# Interface mutations in a minibinder against Bacillus YoaW

The starting design was a helical minibinder of 63 residues, modelled with its second and third helices lying against YoaW from Bacillus.

Target sequence: MQMKKYWICIAVFLLCFSGIHSAKAATTEFGSKTSFTLEGNAKEFHIENPGAVAADDYFLGYKFTIMNNSSCGLSMKLQRMALNGNFYTLSSKNYSGSWLNLSAQDKKSIDPYHKYRILVESSSNVCGPAYIKGLYGVEYYHFD

Starting design: SEEIERRFERAKEALEKAGVKNSLSILEKLYGLVEKNPNSPKARRYEKYFDKYLDEVEREYIG

Co-folded model of the target and the binder:
């Protein structure tokens, strides 16, 4: 008998929580498309001026598919340039395993008035190439 | 505004002395946004980012 009241309270709480999460306008997917291969090397994607696009919130990230990961491991880092000009890591993820279509994605809220990069590194060229494709850059949110 | 200008000039001098030209360029850009847009709907946002940038410079280069 009392369980219906608790379910209603839980549902109202979840709806309020969902309302907070849905305060942002719909975003476009990351605006830059790429396809590349790694074999014991690194690829850098530089994002020089996120603030050139007017928005309320800014998210740096990527949404990649790794099509051939031969278990050598890939590191993908979201990085910001520090005041001294050196990059430091905001978020790092490692991907290994699956031979086909491994999903790789990350996203971080950023201050638009810094320089950023996405660093993709392979640990070795002995294991053969990794083929990566997808979207990267900055997602822009507007609160109208 | 005199306080904001004073913070800007102190931060600018510190970055110039340290030779960090990229960060100096960003500082000057942010100050320009704040100065040229005092009454825009986005003014609070520019001031927020500028204040955060100043805090970082002051912490790392001024102490």
């Amino acid at each position: 008998m009392q369980m219906k009241k608790y379910w209603i309270c839980i549902a109202v709480f979840l709806l309020c929580f969902s309302g907070i999460h849905s305060a942002k306008a719909a975003t476009t997917e990351f605006g830059s498309k790429t396809s590349f291969t790694l074999e014991g090397n690194a690829k850098e994607f530089h994002i020089e001026n996120p603030g050139a696009v007017a928005a309320d919130d800014y998210f740096l990230g990527y949404k990649f598919t790794i099509m051939n990961n031969s278990s050598c491991g890939l590191s993908m880092k979201l990085q910001r340039m520090a005041l001294n000009g050196n990059f430091y890591t905001l978020s790092s993820k490692n991907y290994s395993g699956s031979w086909l279509n491994l999903s790789a994605q990350d996203k971080k809220s950023i201050d638009p008035y810094h320089k950023y990069r996405i660093l993709v590194e392979s640990s070795s060229n002995v294991c053969g190439p990794a083929y990566i494709k997808g979207l990267y850059g900055v997602e822009y949110y507007h609160f109208d | 505004s005199e306080e904001i200008e004073r913070r800007f000039e102190r931060a600018k001098e510190a970055l110039e002395k340290a030779g960090v030209k990229n960060s100096l360029s960003i500082l000057e850009k942010l100050y320009g946004l704040v100065e040229k847009n005092p009454n825009s709907p986005k003014a609070r946002r520019y001031e927020k980012y500028f204040d955060k940038y100043l805090d970082e410079v002051e912490r790392e280069y001024i102490g």

All structures and effects on binding were computed rather than measured, and are best read as plausible estimates.

The interface centred on two target loops, one bearing L83 and the other spanning D111 to K115. On binder helix 2, I26, L30 and L33 lay against target Y113, while N22, S23 and K29 hydrogen-bonded to target K115, the L83 backbone and N49, respectively. On helix 3, Y49 covered target D111, P112 and Y113, and binder Y53, E56, V57, E60 and Y61 surrounded target L83. Salt bridges joined binder R45 to target D56 and binder E56 to target R80.

Each variant was built from and compared with the incumbent, the best design up to that point. All mutations were in the binder.

## K42E/K52R/E56H

On helix 3, K42 and K52 only grazed target A54 and D111, respectively, whereas E56 paired with target R80 and rested against L83. The variant was a much poorer predicted binder and could not be placed reliably on the target. Removing the carboxylate opposite R80 was a plausible cause, although the lysine mutations may have contributed.

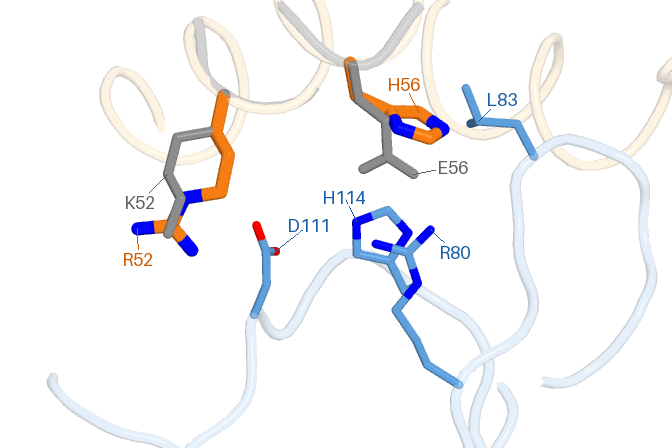
E56H and K52R overlaid on the earlier pose near target R80, L83, D111 and H114, with old side chains gray, new ones orange and target residues blue. Only one of the repeated predictions is pictured each time, with dashes for its possible hydrogen bonds; the description keeps to bonds found in a majority of the models.

## F50L

F50, on helix 3, had no consistent contact with the target. Predicted affinity increased with leucine, and this variant became the incumbent. L50 made no consistent contact either, and binder R45 lost its packing against target D56, so the contacts did not explain the gain.

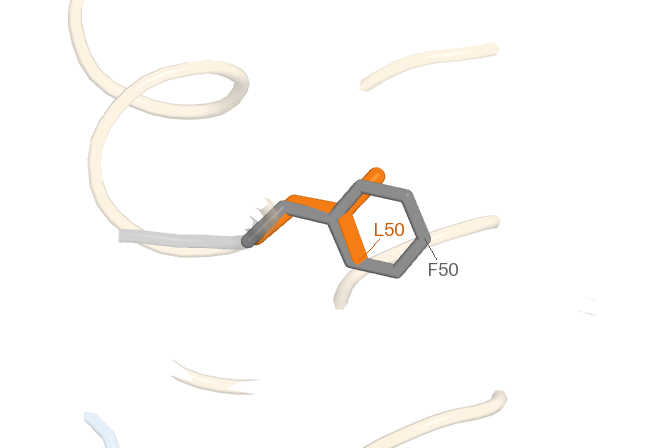
F50L, with no target residue near enough to be drawn.

## P41G

P41, also on helix 3, did not steadily engage the target. Replacing it with flexible glycine was predicted to be neutral, and proline was retained. G41 likewise formed no lasting contact. Binder R45 gained packing and a backbone hydrogen bond with target D56, without evident net benefit.

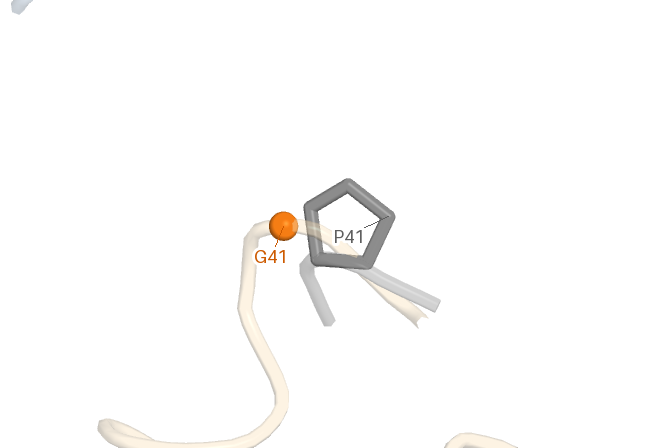
P41G, with no target residue within drawing range.

## N22E/S23N/I26T

Along helix 2, N22 hydrogen-bonded to target K115 and S23 to the target L83 backbone, each also packing against its partner. I26 lay against target Y113. Together the mutations gave a predicted gain and were carried forward with F50L.

E22 formed a salt bridge with K115, N23 kept the backbone bond, and T26 only brushed Y113. Binder R45 gained packing and a backbone hydrogen bond with target D56. At target L83, binder E56 gained a backbone bond while E60 and Y61 lost their packing. The new charge pair may have driven the gain, but its effect was not isolated.

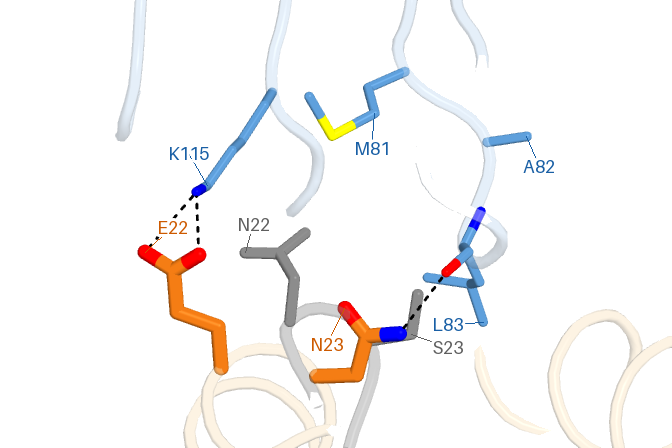
S23N and N22E beside target M81, A82, L83 and K115.

## E22L/R45Y/E56T

Binder E22, R45 and E56 formed salt bridges with target K115, D56 and R80, respectively. Making all three uncharged was predicted to be strongly deleterious. No dependable binding mode remained, which suggested that at least some of these charge pairs helped to position the helices.

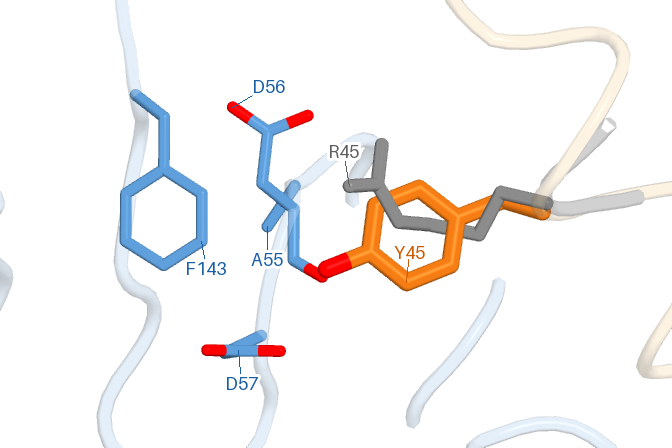
R45Y overlaid on the earlier pose near target A55, D56, D57 and F143.

## L33T/Y53Q/E60D

L33 contacted target Y113, Y53 lay against target L83 and H114, and E60 just reached target N84. Predicted affinity decreased sharply, leaving the binder's position uncertain. The smaller, more polar side chains at 33 and 53 probably removed nonpolar cover from both target loops at once.

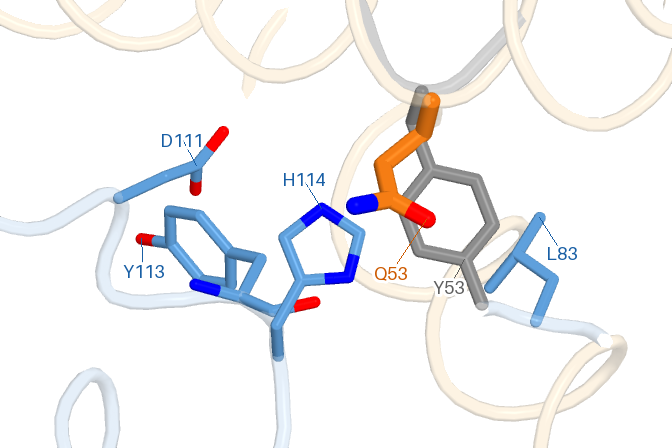
Y53Q overlaid on the earlier pose among target L83, D111, Y113 and H114.

## E22P/E56D

E22 paired with target K115, while E56 linked target R80 and the L83 backbone. The result was a large predicted loss, with no well-defined complex. Proline removed a charge and could have distorted helix 2, and aspartate, though still acidic, may have been too short to reach both partners.

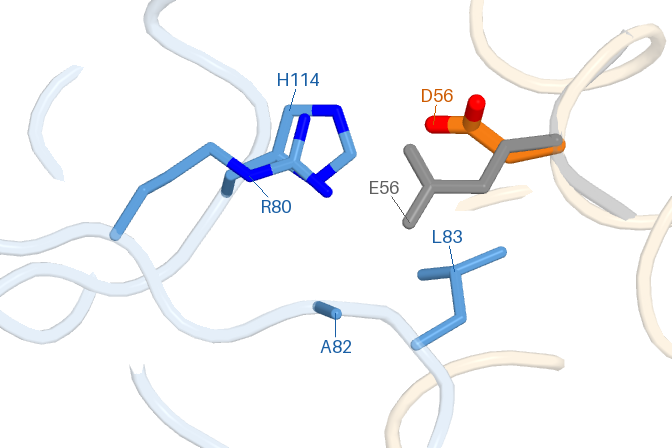
E56D overlaid on the earlier pose near target R80, A82, L83 and H114.

## Y46R/Y53H/Y61F

Of these helix 3 tyrosines, Y46 skimmed target Y113, Y53 covered target L83 and H114, and Y61 hydrogen-bonded to the L83 backbone. Predicted affinity was far lower, and the placement was unreliable. Reduced packing at 53 and the missing hydroxyl at 61 were candidate causes, inseparable here from the new charge at 46.

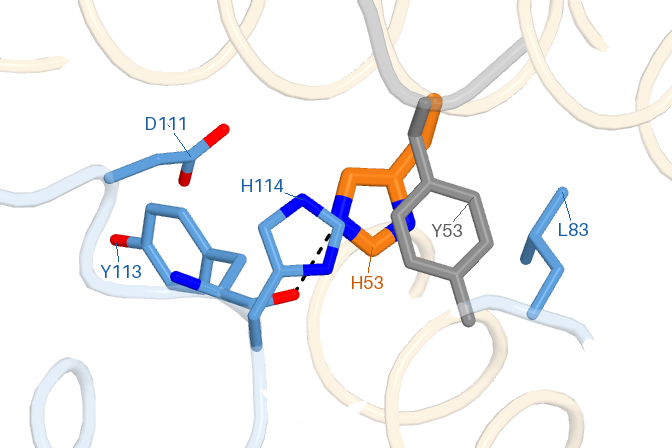
Y53H among target L83, D111, Y113 and H114.

## L33F

L33, on helix 2, rested against target Y113. This single mutation produced a far poorer predicted binder with no convincing docked position. Because phenylalanine is also hydrophobic, the likely problem was shape, with a larger, rigid ring fitting poorly where leucine had sat.

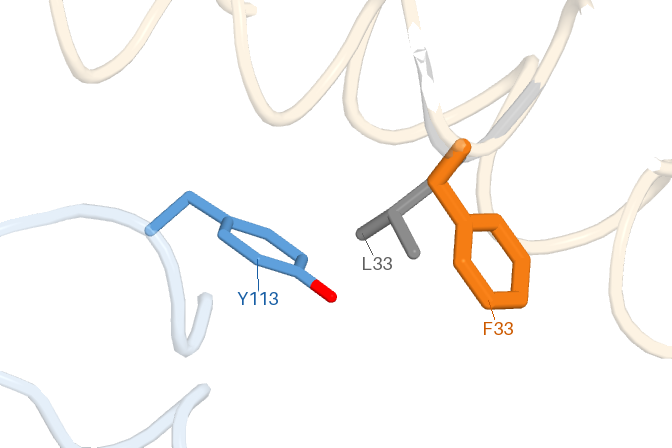
L33F overlaid on the earlier pose beside target Y113.

## E56W

E56 combined a salt bridge to target R80 with packing and a backbone hydrogen bond at target L83. Tryptophan was predicted to be highly deleterious, and no reliable interface emerged. This variant isolated position 56 and suggested that a bulky aromatic ring could not stand in for glutamate's charge and fit.

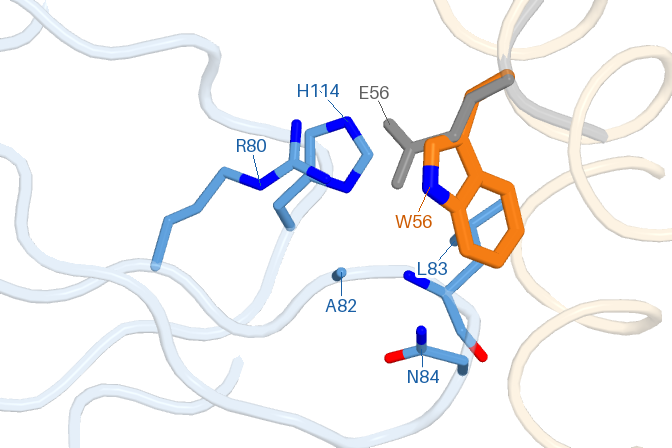
E56W overlaid on the earlier pose near target R80, A82, L83, N84 and H114.

## N23F/Y49F

N23 hydrogen-bonded to the target L83 backbone, and Y49 spanned target D111, P112 and Y113. A large predicted loss followed, with the binding mode unresolved. The F23 side chain could not supply asparagine's hydrogen bond, and F49 lacked the tyrosine hydroxyl. Either change might have been responsible.

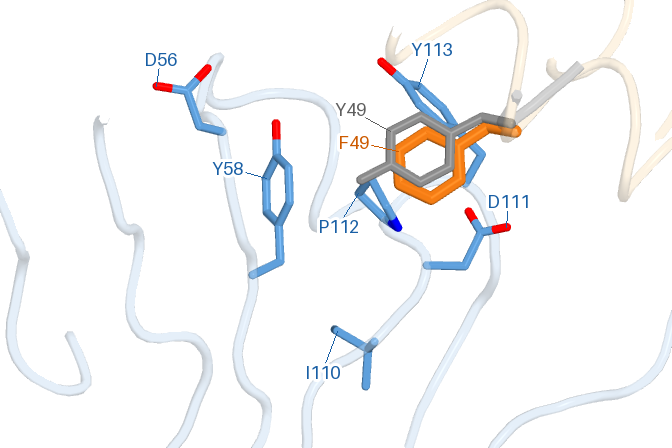
Y49F overlaid on the earlier pose near target D56, Y58 and I110 to Y113.

## Y49R

The Y49 ring lay across target D111, P112 and Y113. With arginine in its place, predicted affinity was much lower. R49 still packed against D111 and P112 and bonded to the target D56 backbone, but it lost Y113. Binder K29 now met Y113, binder K42 replaced R45 as the salt-bridge partner of D56, and binder E56 lost its bond to the target L83 backbone. The new contacts apparently did not compensate for tyrosine's fit against the loop.

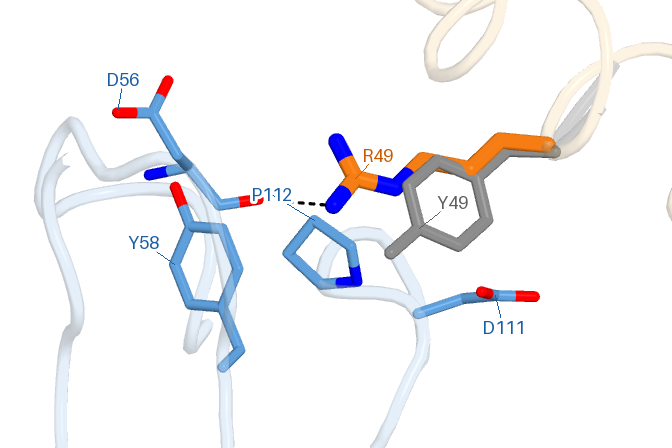
Y49R near target D56, Y58, D111 and P112, with the old binder overlaid on the new pose.

## K29H/Y61R

In the incumbent, K29 made only marginal contact with target N49, and Y61 hydrogen-bonded to the target L83 backbone. Predicted affinity decreased greatly. H29 grazed target Y113 and R61 found no steady partner, although binder T26 and I62 gained packing against Y113 and L83, respectively. The lost Y61 bond may have outweighed these additions.

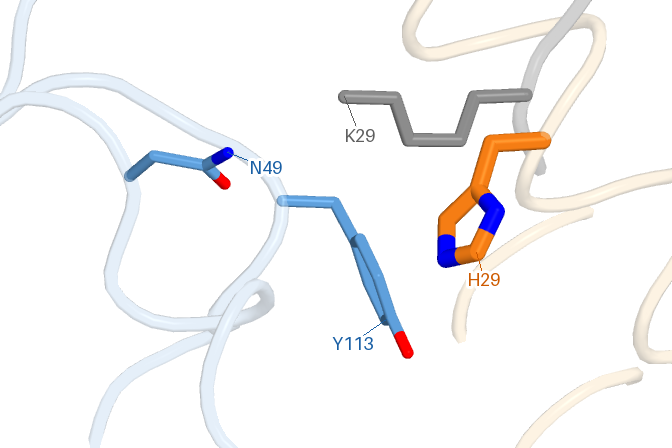
K29H near target N49 and Y113.

## E22R/E60K

E22 was paired with target K115, and E60 lightly touched target N84. Reversing both charges gave a much poorer predicted binder that lacked a trustworthy pose. Repulsion between binder R22 and target K115 was a reasonable explanation, though K60 could have shared in the effect.

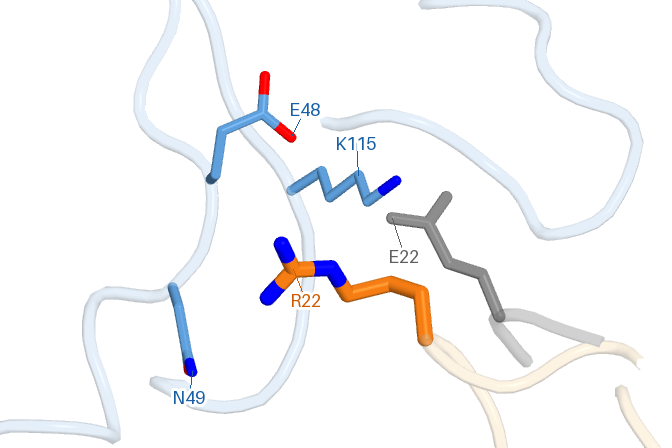
E22R near target E48, N49 and K115.

## Y49V

Y49 reached from helix 3 to target D111, P112 and Y113. Valine alone caused a large predicted loss, and the complex became ill-defined. Its short, branched side chain probably could not span this stretch of loop, despite being hydrophobic.

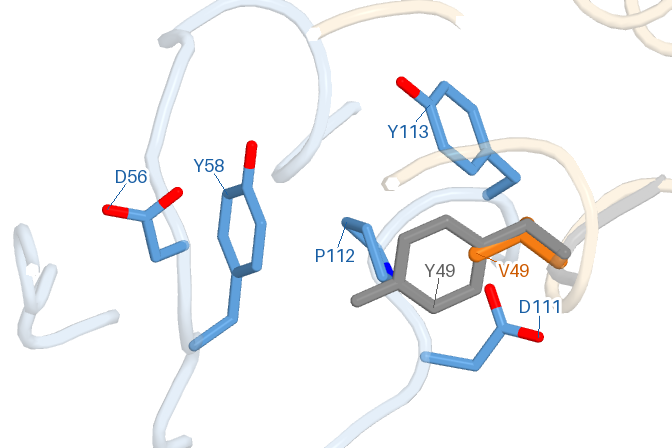
Y49V overlaid on the earlier pose near target D56, Y58, D111, P112 and Y113.

## E22D/E56S/E60Q

E22 and E56 held the salt bridges to target K115 and R80, while E60 sat at the edge of target N84. The combination was predicted to be severely deleterious. The binder adopted a different pose, in which D22 met target M67 and K133, S56 bonded to the target S98 backbone, and S56 and Q60 touched target L100. The shift suggested that the original charge pairs helped to specify the site.

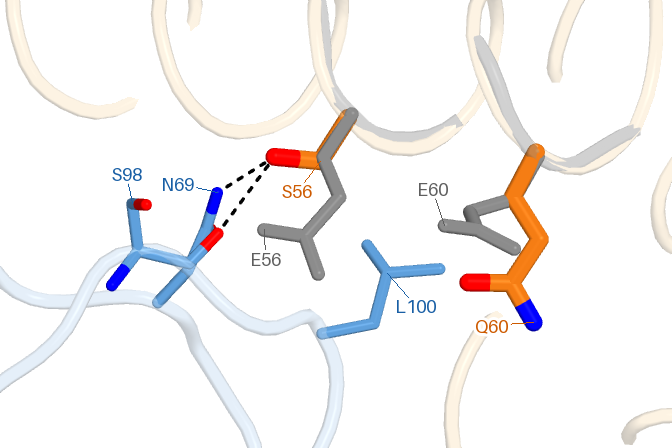
E56S and E60Q near target N69, S98 and L100, with the old binder overlaid on the new pose.

## L30I/E60L

L30 lay against target Y113, and E60 had only glancing contact with target N84. This variant was a better predicted binder and replaced the incumbent. I30 kept the Y113 contact, binder T26 now packed there too, and L60 settled against target L83 and N84. Leucine plausibly suited the nonpolar L83 side chain better than glutamate had, but closer packing around Y113 could equally have contributed.

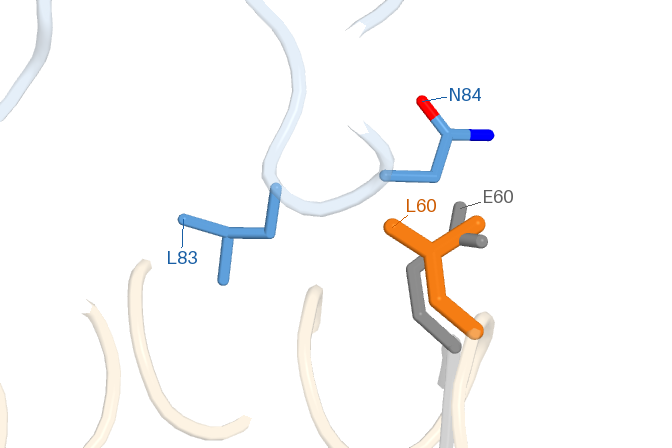
E60L beside target L83 and N84.

## N23I/Y49W

In the new incumbent, N23 both touched target L83 and bonded to its backbone, and Y49 still covered target D111, P112 and Y113. Predicted affinity was far lower after the two mutations.

W49 kept tyrosine's partners and added target Y58, and binder K42, R45 and E56 gained packing against target D56, D57 and A82, respectively. However, I23 retained only the packing at L83, binder Y61 lost its bond to that backbone, and binder E22 lost its salt bridge to target K115. The broader packing seemingly did not repay the lost polar interactions.

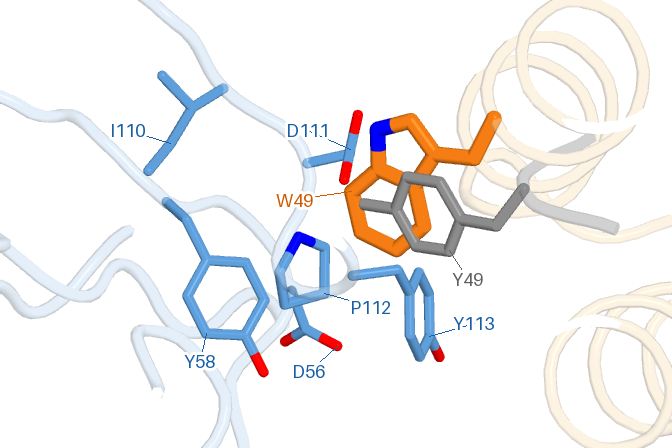
Y49W among target D56, Y58 and I110 to Y113.

## N22E/S23N/I26T/L30I/F50L/E60L

The best design overall carried these six mutations. It was a far better predicted binder than the starting design, and its interface was modelled with confidence.

Final design: SEEIERRFERAKEALEKAGVKENLSTLEKIYGLVEKNPNSPKARRYEKYLDKYLDEVERLYIG

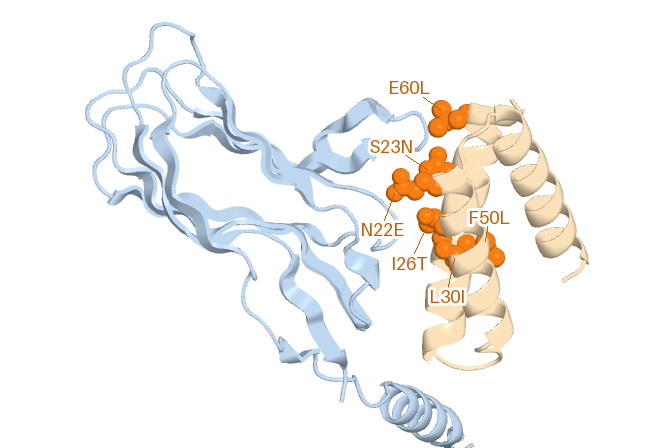
The final complex, with the target pale blue, the binder pale orange and side chains that differ from the start shown as orange spheres.

The predictions favored close-fitting cover for both target loops. Against target D111 to Y113, they favored tyrosine at binder position 49, with the modestly sized T26, I30 and L33 lining Y113. Around target L83, they favored binder Y53, which also reached target H114, and a nonpolar L60, although L60 was assessed only together with I30. Leucine was preferred to phenylalanine at position 50, for reasons the contacts did not reveal.

The favored polar arrangement placed binder glutamates at 22 and 56 opposite target K115 and R80. Binder N23, E56 and Y61 hydrogen-bonded to the target L83 backbone, and binder R45 to the target D56 backbone.

The clearest changes to avoid, each a large predicted loss on its own, were phenylalanine at 33, arginine or valine at 49, and tryptophan at 56. The combined mutations were less conclusive about individual positions, but they argued against shortening, neutralizing or reversing the glutamates at 22 and 56, replacing Y53 with a smaller polar residue, or giving up hydrogen bonds to the target L83 backbone for extra packing.